Q: The target is a tryptophan synthase beta chain-like protein from Bacteroidota.

Target sequence: MLIDENMLDTLSGKARTSERLRMNLNFHSGAESKSQRLLNALEVGTVVPQHRHRATGETYIVLRGALNVFFHDEQGEISATFLLNPQEGVYGVDIPQGQWHSLEVLEQGTTIFEVKDGPYTPLCGEDIR

Starting minibinder: DPNDLTDEQAQALVAQMYRRLMDILDRSRRDELSPEETARKVDELLAEYAPNEEAMEFFFSFV

Co-folded model of the target and the binder:
Amino acid sequence: MLIDENMLDTLSGKARTSERLRMNLNFHSGAESKSQRLLNALEVGTVVPQHRHRATGETYIVLRGALNVFFHDEQGEISATFLLNPQEGVYGVDIPQGQWHSLEVLEQGTTIFEVKDGPYTPLCGEDIR
Amino acid sequence: DPNDLTDEQAQALVAQMYRRLMDILDRSRRDELSPEETARKVDELLAEYAPNEEAMEFFFSFV
């Protein structure tokens, strides 16, 4: 299965009609996979609350578009801001295990490739704010 | 792609979870819930959807 503009356009189309204004496409076989690999189409206006993954790290690689990724401290304040834009030579971010983060999408059609440690670990209430 | 049609029901459940989660978090930001009450309400919400593994996996698309 080829990852090309047609695949990305199809996924972005689904994201635009989604209530969350985003849509993932998983390449891994399920929750027990030891590496979780997915595309995430993120449209302007999607809301991703601050959250952390206690057990896993993750990496974003931006295939097209642009977004800010925010790191937050224990009080919820922004501690770092990363503008991800391949046209400016910034291709991605690595998010360590346990790091509070959120994002803001800056361009329509923004699509990332996301890699997470597996297996899938559900968040709990203290991991979302 | 048949994945578009197979995912539609899971997306509806995820959209429902999302709306309810945002309401809880908005109330917390307005100081209508303590941090402890917020975490408890989020736990209760996630527990409602935990039996649906597909909805929970889509929930991780939070990034």
């Amino acid at each position: 299965m080829l990852i090309d503009e047609n695949m990305l356009d199809t996924l972005s189309g689904k994201a635009r009609t989604s209530e969350r204004l985003r849509m993932n496409l998983n390449f891994h076989s399920g929750a027990e996979s030891k590496s979780q690999r997915l595309l995430n189409a993120l449209e302007v206006g999607t809301v991703v609350p601050q959250h952390r993954h206690r057990a896993t790290g993750e990496t974003y690689i931006v295939l097209r578009g642009a977004l800010n990724v925010f790191f937050h401290d224990e009080q919820g304040e922004i501690s770092a801001t990363f503008l991800l834009n391949p046209q400016e030579g910034v291709y991605g971010v690595d998010i360590p295990q346990g790091q509070w983060h959120s994002l803001e999408v800056l361009e329509q059609g923004t699509t990332i490739f996301e890699v997470k440690d597996g297996p899938y670990t559900p968040l709990c209430g203290e991991d979302i704010r | 792609d048949p994945n578009d049609l197979t995912d539609e029901q899971a997306q509806a459940l995820v959209a429902q979870m999302y709306r309810r989660l945002m309401d809880i978090l908005d109330r917390s930001r307005r100081d209508e819930l303590s941090p402890e009450e917020t975490a408890r309400k989020v736990d209760e919400l996630l527990a409602e959807y935990a039996p649906n593994e597909e909805a929970m996996e889509f929930f991780f698309s939070f990034v």

A: All structures and outcomes here are computed predictions, without experimental confirmation.

Q: Where does the p.Asp4Lys variant stand against the starting design?

A: Level with it in predicted binding, so the start remains the best design so far. Neither side chain at this loop position makes steady contact with the target, which may be why reversing the charge matters little.

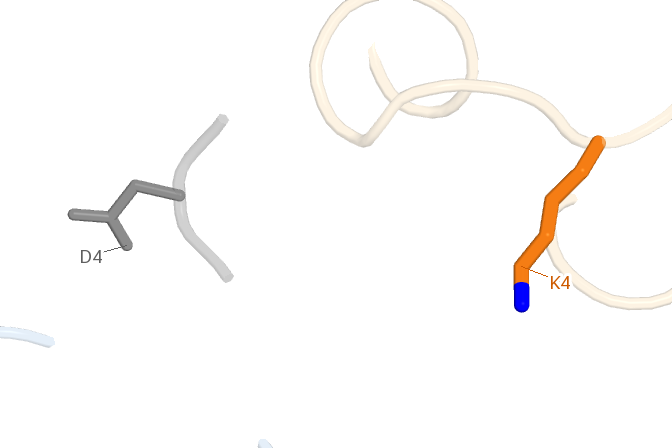
The p.Asp4Lys site, with the old side chain gray and the new one orange; target residues, blue in close-ups, are too distant to appear. Dashes in these pictures mark polar contacts in a single prediction; the text follows the consensus of the predictions, so the two can differ.

Q: Suppose the binder acquires p.Phe62Met. Which way does binding move?

A: Probably nowhere. In the binder's terminal loop, Phe62 rests against target Pro49 and His51, while methionine lies against target Asn40 instead. The aromatic ring appears dispensable.

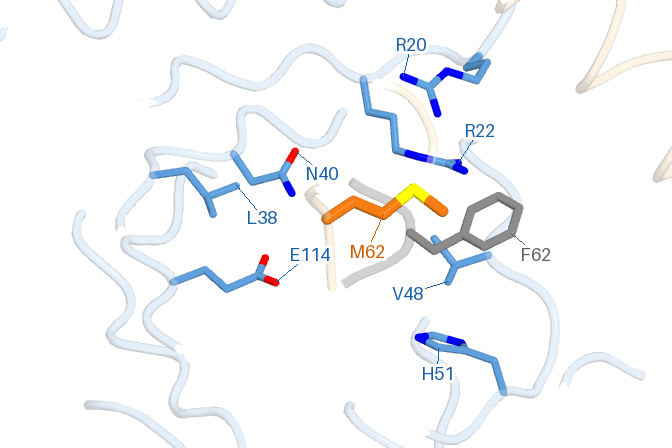
The p.Phe62Met site with target Asn40, Val48 and His51.

Q: Would p.Ser61Glu strengthen binding?

A: No, predicted binding stays about the same. This loop residue still touches target Asn24, but trades a backbone hydrogen bond to target Asn40 for a salt bridge with target Arg20. Its neighbours lose contacts, so gains and losses may cancel.

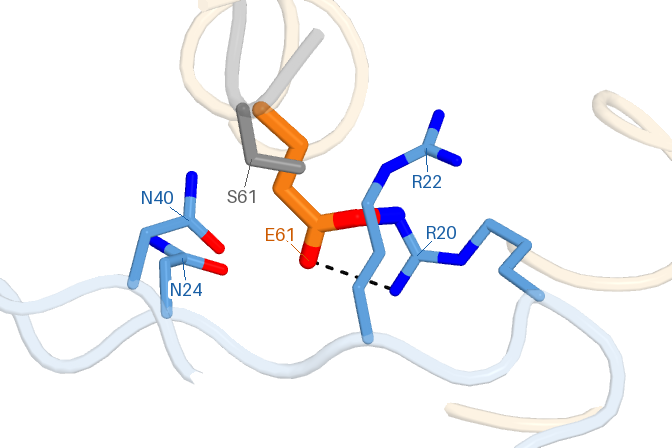
The p.Ser61Glu site with target Arg20, Asn24 and Asn40.

Q: Characterise the effect of p.Phe58Ser.

A: Neutral, as modelled. The loop loses the ring's packing against target Asn24, while binder Ser58 and Phe59 gain backbone hydrogen bonds to target Arg20, perhaps compensating.

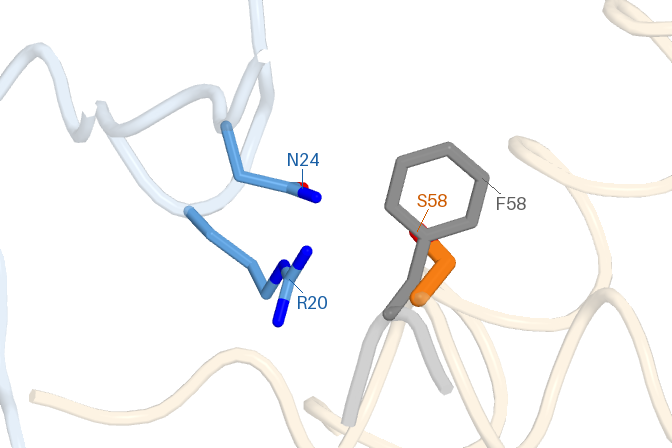
The p.Phe58Ser site with target Arg20 and Asn24.

Q: How does p.Phe62Val compare with the best design so far?

A: It is predicted to be level, so the start still stands. The smaller, branched side chain gives up target Pro49 and His51 for target Asn24 and Asn40, apparently an even exchange.

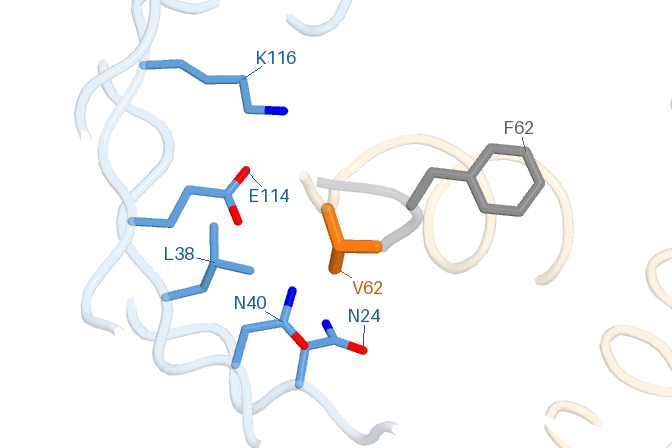
The p.Phe62Val site with target Asn24, Leu38 and Asn40.

Q: With p.Phe62Pro, which direction does binding take?

A: Upward, by prediction, and the mutation is carried forward. Proline sits against target Asn24 and Leu38 rather than Pro49 and His51. Binder Met22 also gains contact with target Val47, and binder Glu57 with target Ala31. Proline restricts the backbone, but the contacts do not settle why it outdoes valine.

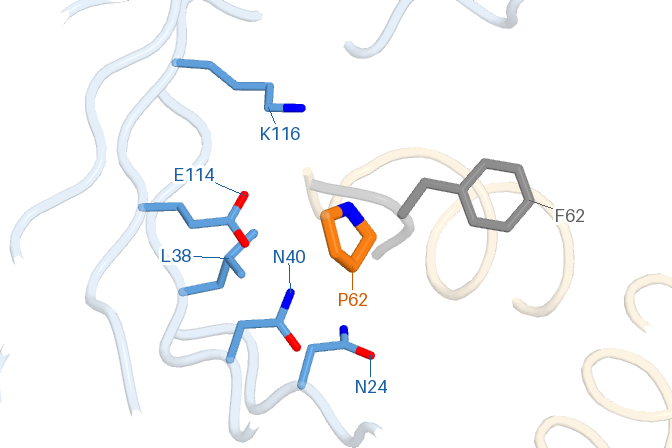
The p.Phe62Pro site with target Asn24, Leu38 and Asn40.

Q: If that design carries p.Tyr18Asp, does it bind more strongly?

A: No, expected binding is about the same, and tyrosine stays. Both residues lie against target Arg20 from the binder's first helix, and aspartate forms no salt bridge in this model.

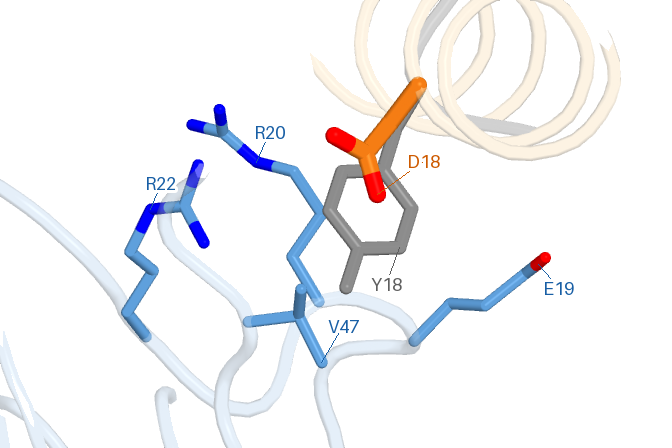
The p.Tyr18Asp site with target Glu19, Arg20, Arg22 and Val47.

Q: What is the effect of p.Ala15Arg?

A: Very unfavourable: predicted binding falls sharply. This first-helix position still touches target Glu19, but arginine gains no salt bridge. Binder Gln11 loses target Met23, and binder Met56 and Glu57 lose hydrogen bonds to target Tyr120 and His28, respectively. The long side chain may shift the binder where alanine lets it sit close.

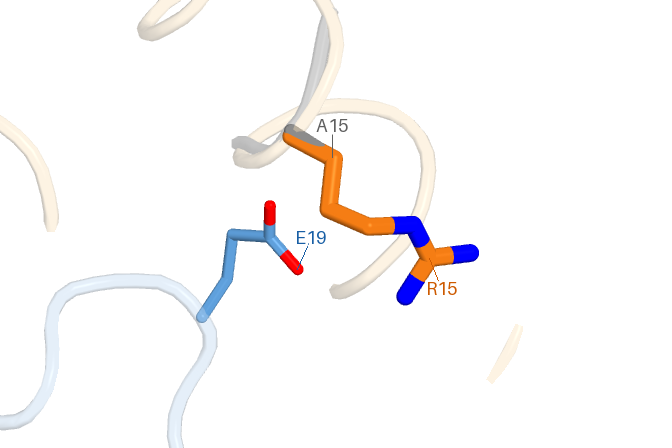
The p.Ala15Arg site with target Glu19.

Q: Where does p.Val63Lys rank against the best design so far?

A: Far behind in predicted binding. Val63, the binder's last residue, nestles against target Val48 and His51, with its backbone hydrogen-bonded to target His51, His53, Tyr60, His101 and Glu114. The lysine variant cannot be placed reliably, so its contacts are unknown. A long, charged side chain plausibly fits this pocket poorly.

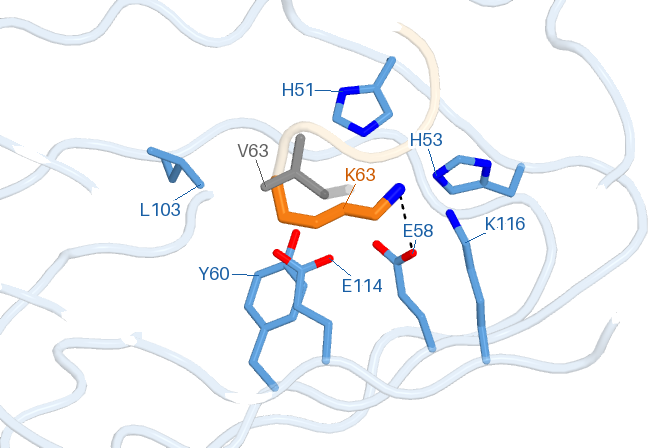
The p.Val63Lys site with target His51, His53, Tyr60 and Glu114.

Q: If p.Tyr18Ile is introduced, where does binding go?

A: Downward, the prediction suggests. Isoleucine touches target Val47 instead of Arg20, and neighbouring binder Arg19 loses its salt bridge to target Glu19. A branched, nonpolar residue may seat the helix less well on this charged patch.

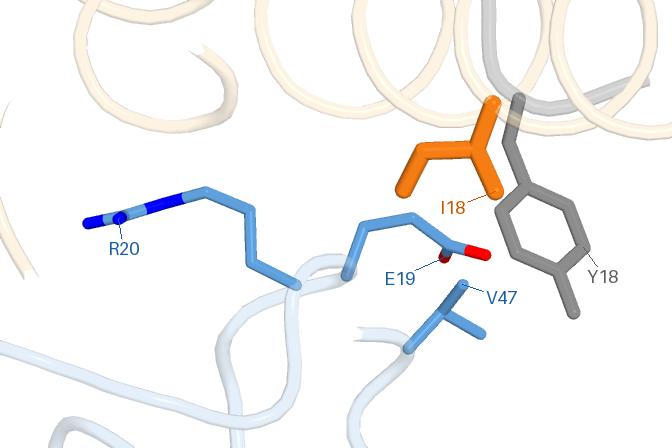
The p.Tyr18Ile site with target Glu19, Arg20 and Val47.

Q: Does p.Ser61Thr make binding stronger?

A: No, it is computed to stay much the same. Threonine keeps both a hydroxyl and the backbone hydrogen bond that serine now makes to target Lys116, so the extra methyl seems tolerated.

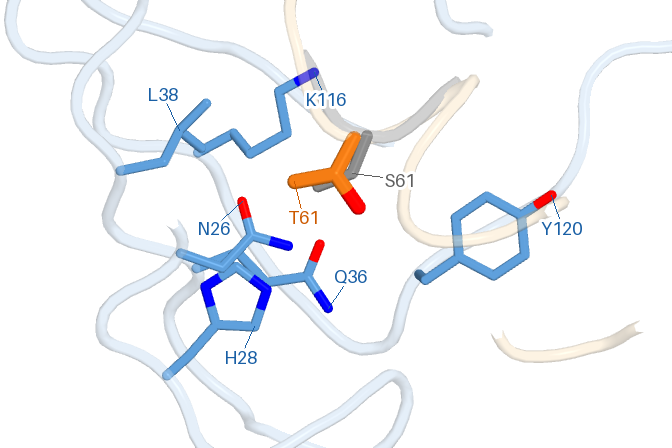
The p.Ser61Thr site with target Leu38, Lys116 and Tyr120.

Q: Describe what p.Phe58Pro does to binding.

A: It is favourable: predicted binding improves, and Pro58 joins Pro62 in the best design so far. Packing against target Asn24 gives way to a backbone hydrogen bond with it. The backbones of binder Phe59 and Ser61 also bond to target Arg20 and Arg22, respectively, though some contacts elsewhere disappear. Proline may shape the loop after the second helix so that its backbone meets these polar partners.

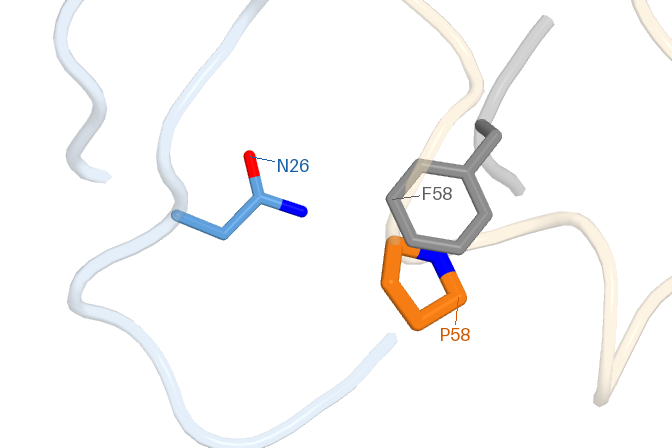
The p.Phe58Pro site with target Asn26.

Q: Where does p.Phe60Ser stand relative to that design?

A: Far behind, as predicted. In the binder's loop, Phe60 leans on target Tyr120 and its backbone hydrogen-bonds to the target. With serine, no dependable bound arrangement emerges. The large ring may be an anchor that a small polar group cannot replace.

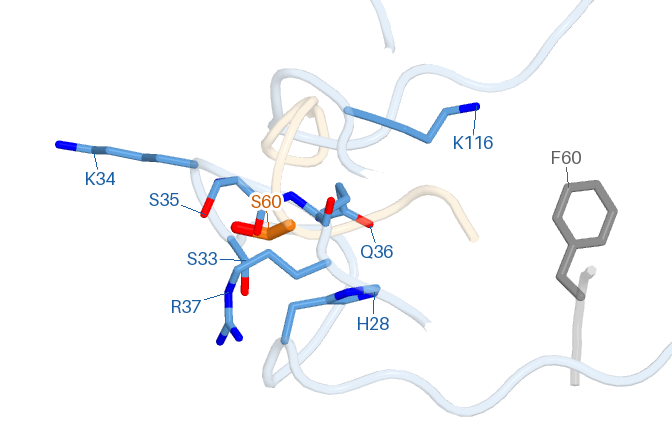
The p.Phe60Ser site with target His28, Gln36 and Lys116.

Q: Suppose the design with both prolines acquires p.Tyr18Asp. Which way does binding move?

A: Upward in the prediction, and the mutation is kept. Aspartate preserves the contact with target Arg20 and now adds a salt bridge to it. The same mutation is neutral without binder Pro58, so the altered loop may help position that arginine for charge pairing.

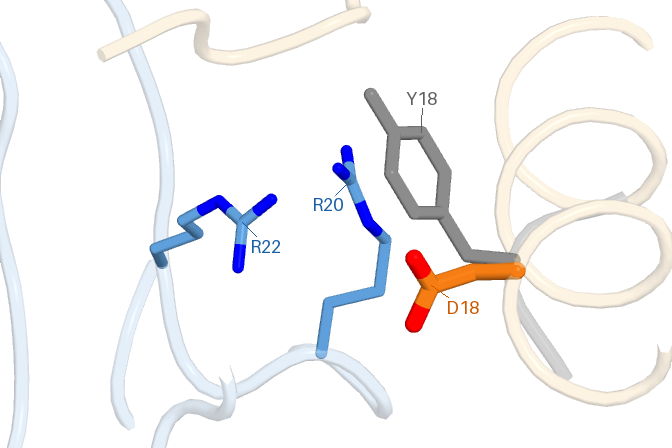
The p.Tyr18Asp site with target Arg20 and Arg22.

Q: Would the binder hold more tightly with p.Val63Asn?

A: No, binding is expected to weaken. Asparagine keeps target Val48 and adds hydrogen bonds to target Tyr60, His101 and Glu114, but loses valine's packing against target Leu42, Tyr60 and Leu103. The polar gains apparently cannot replace that hydrophobic fit.

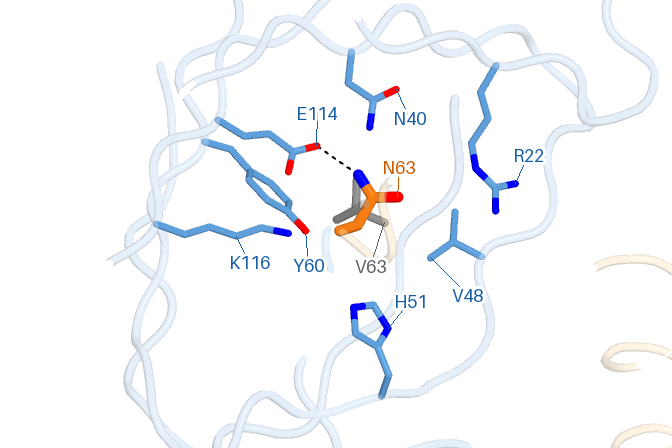
The p.Val63Asn site with target Val48, Tyr60 and Glu114.

Q: How would you characterise p.Pro62Lys?

A: Neutral for predicted binding, so proline stays. Contacts with target Leu38 and Asn40 give way to hydrogen bonds with target His28, Gln36 and Lys116, plus packing against target Tyr120. These new partners may make up for losing proline.

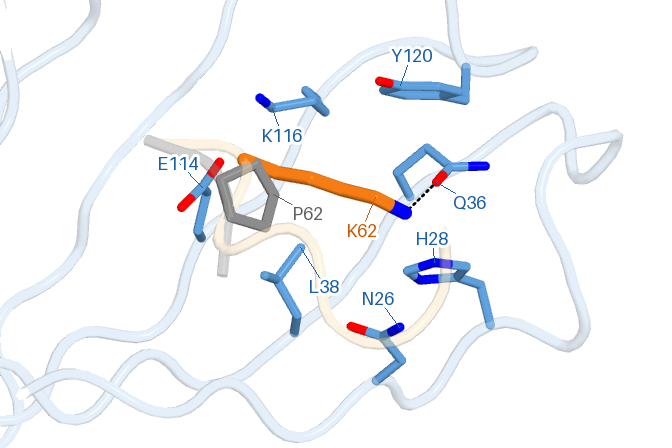
The p.Pro62Lys site with target His28, Gln36, Lys116 and Tyr120.

Q: How does p.Ser61Val place against the best design so far?

A: Behind it in modelled binding. Serine here hydrogen-bonds to target Asn40 through its hydroxyl, and to target Arg22 and Asn24 through its backbone. Valine loses these bonds and touches target Leu38. Since glutamate and threonine are tolerated, albeit in earlier designs, polarity may matter here.

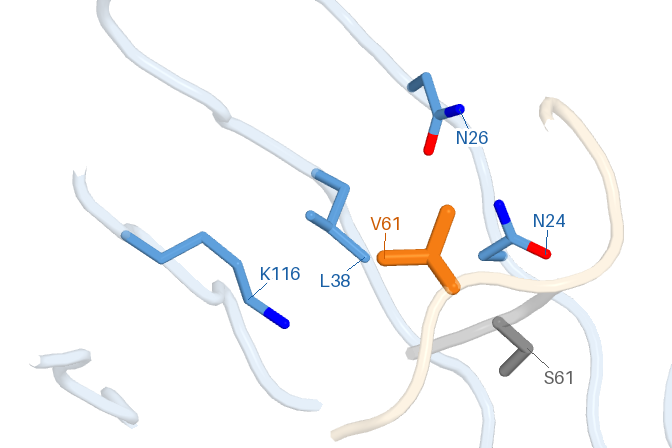
The p.Ser61Val site with target Asn24, Leu38 and Lys116.

Q: Given p.Glu53Pro, which way does binding head?

A: Steeply downward, by prediction. Binder Glu53 only grazes target Tyr120 and Pro122, and proline makes no lasting contact, so the contacts hardly explain the drop. Proline lacks a backbone amide hydrogen and may distort the second helix, where this residue sits.

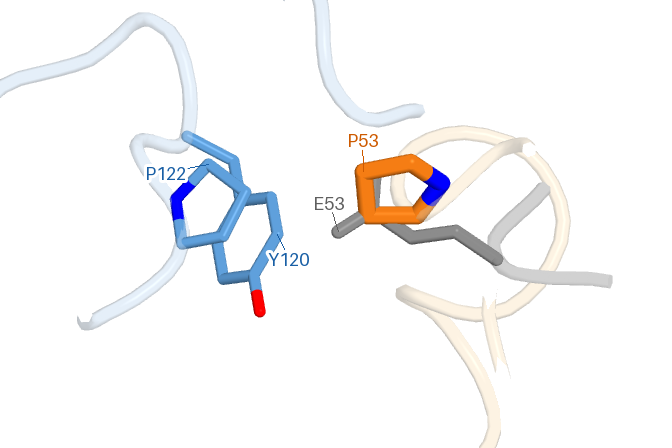
The p.Glu53Pro site with target Tyr120 and Pro122.

Q: Which design is best overall?

A: The one combining p.Tyr18Asp, p.Phe58Pro and p.Phe62Pro, whose predicted binding is far better than the start's.

Its sequence: DPNDLTDEQAQALVAQMDRRLMDILDRSRRDELSPEETARKVDELLAEYAPNEEAMEPFFSPV

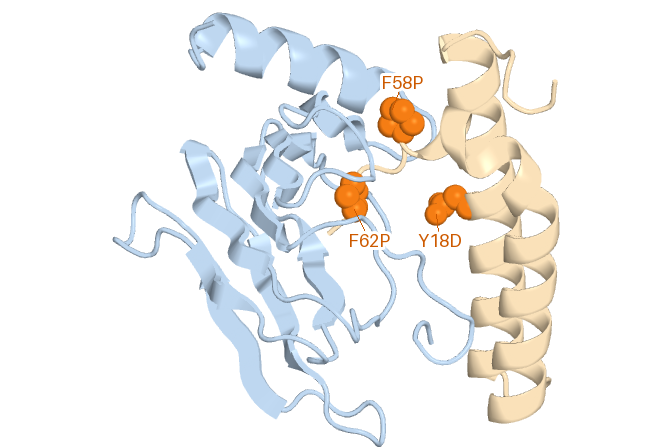
The final complex, with the target pale blue, the binder pale orange and side chains that differ from the start as orange spheres.

Q: What does this target want from a binder?

A: The predictions favour a terminal loop whose backbone hydrogen-bonds to target Arg20, Arg22, Asn24 and Asn40. Within that binder loop, they favour proline at 58, a large hydrophobic ring at 60, a polar residue such as serine at 61, and a compact hydrophobic residue at 63 for the pocket of target Leu42, Val48, Tyr60 and Leu103. Position 62 is more permissive, with proline or lysine doing well.

On the binder's first helix, they favour a small residue at 15 and, alongside Pro58, aspartate at 18 facing target Arg20. Binder Arg19 pairs with target Glu19, while binder Leu21, Met22 and Leu25 cover target Val47, Pro49 and Ile128, though no variant tests those positions.

The predictions argue against arginine at binder position 15, isoleucine at 18, proline at 53, serine at 60, valine at 61, and a polar or charged side chain at 63.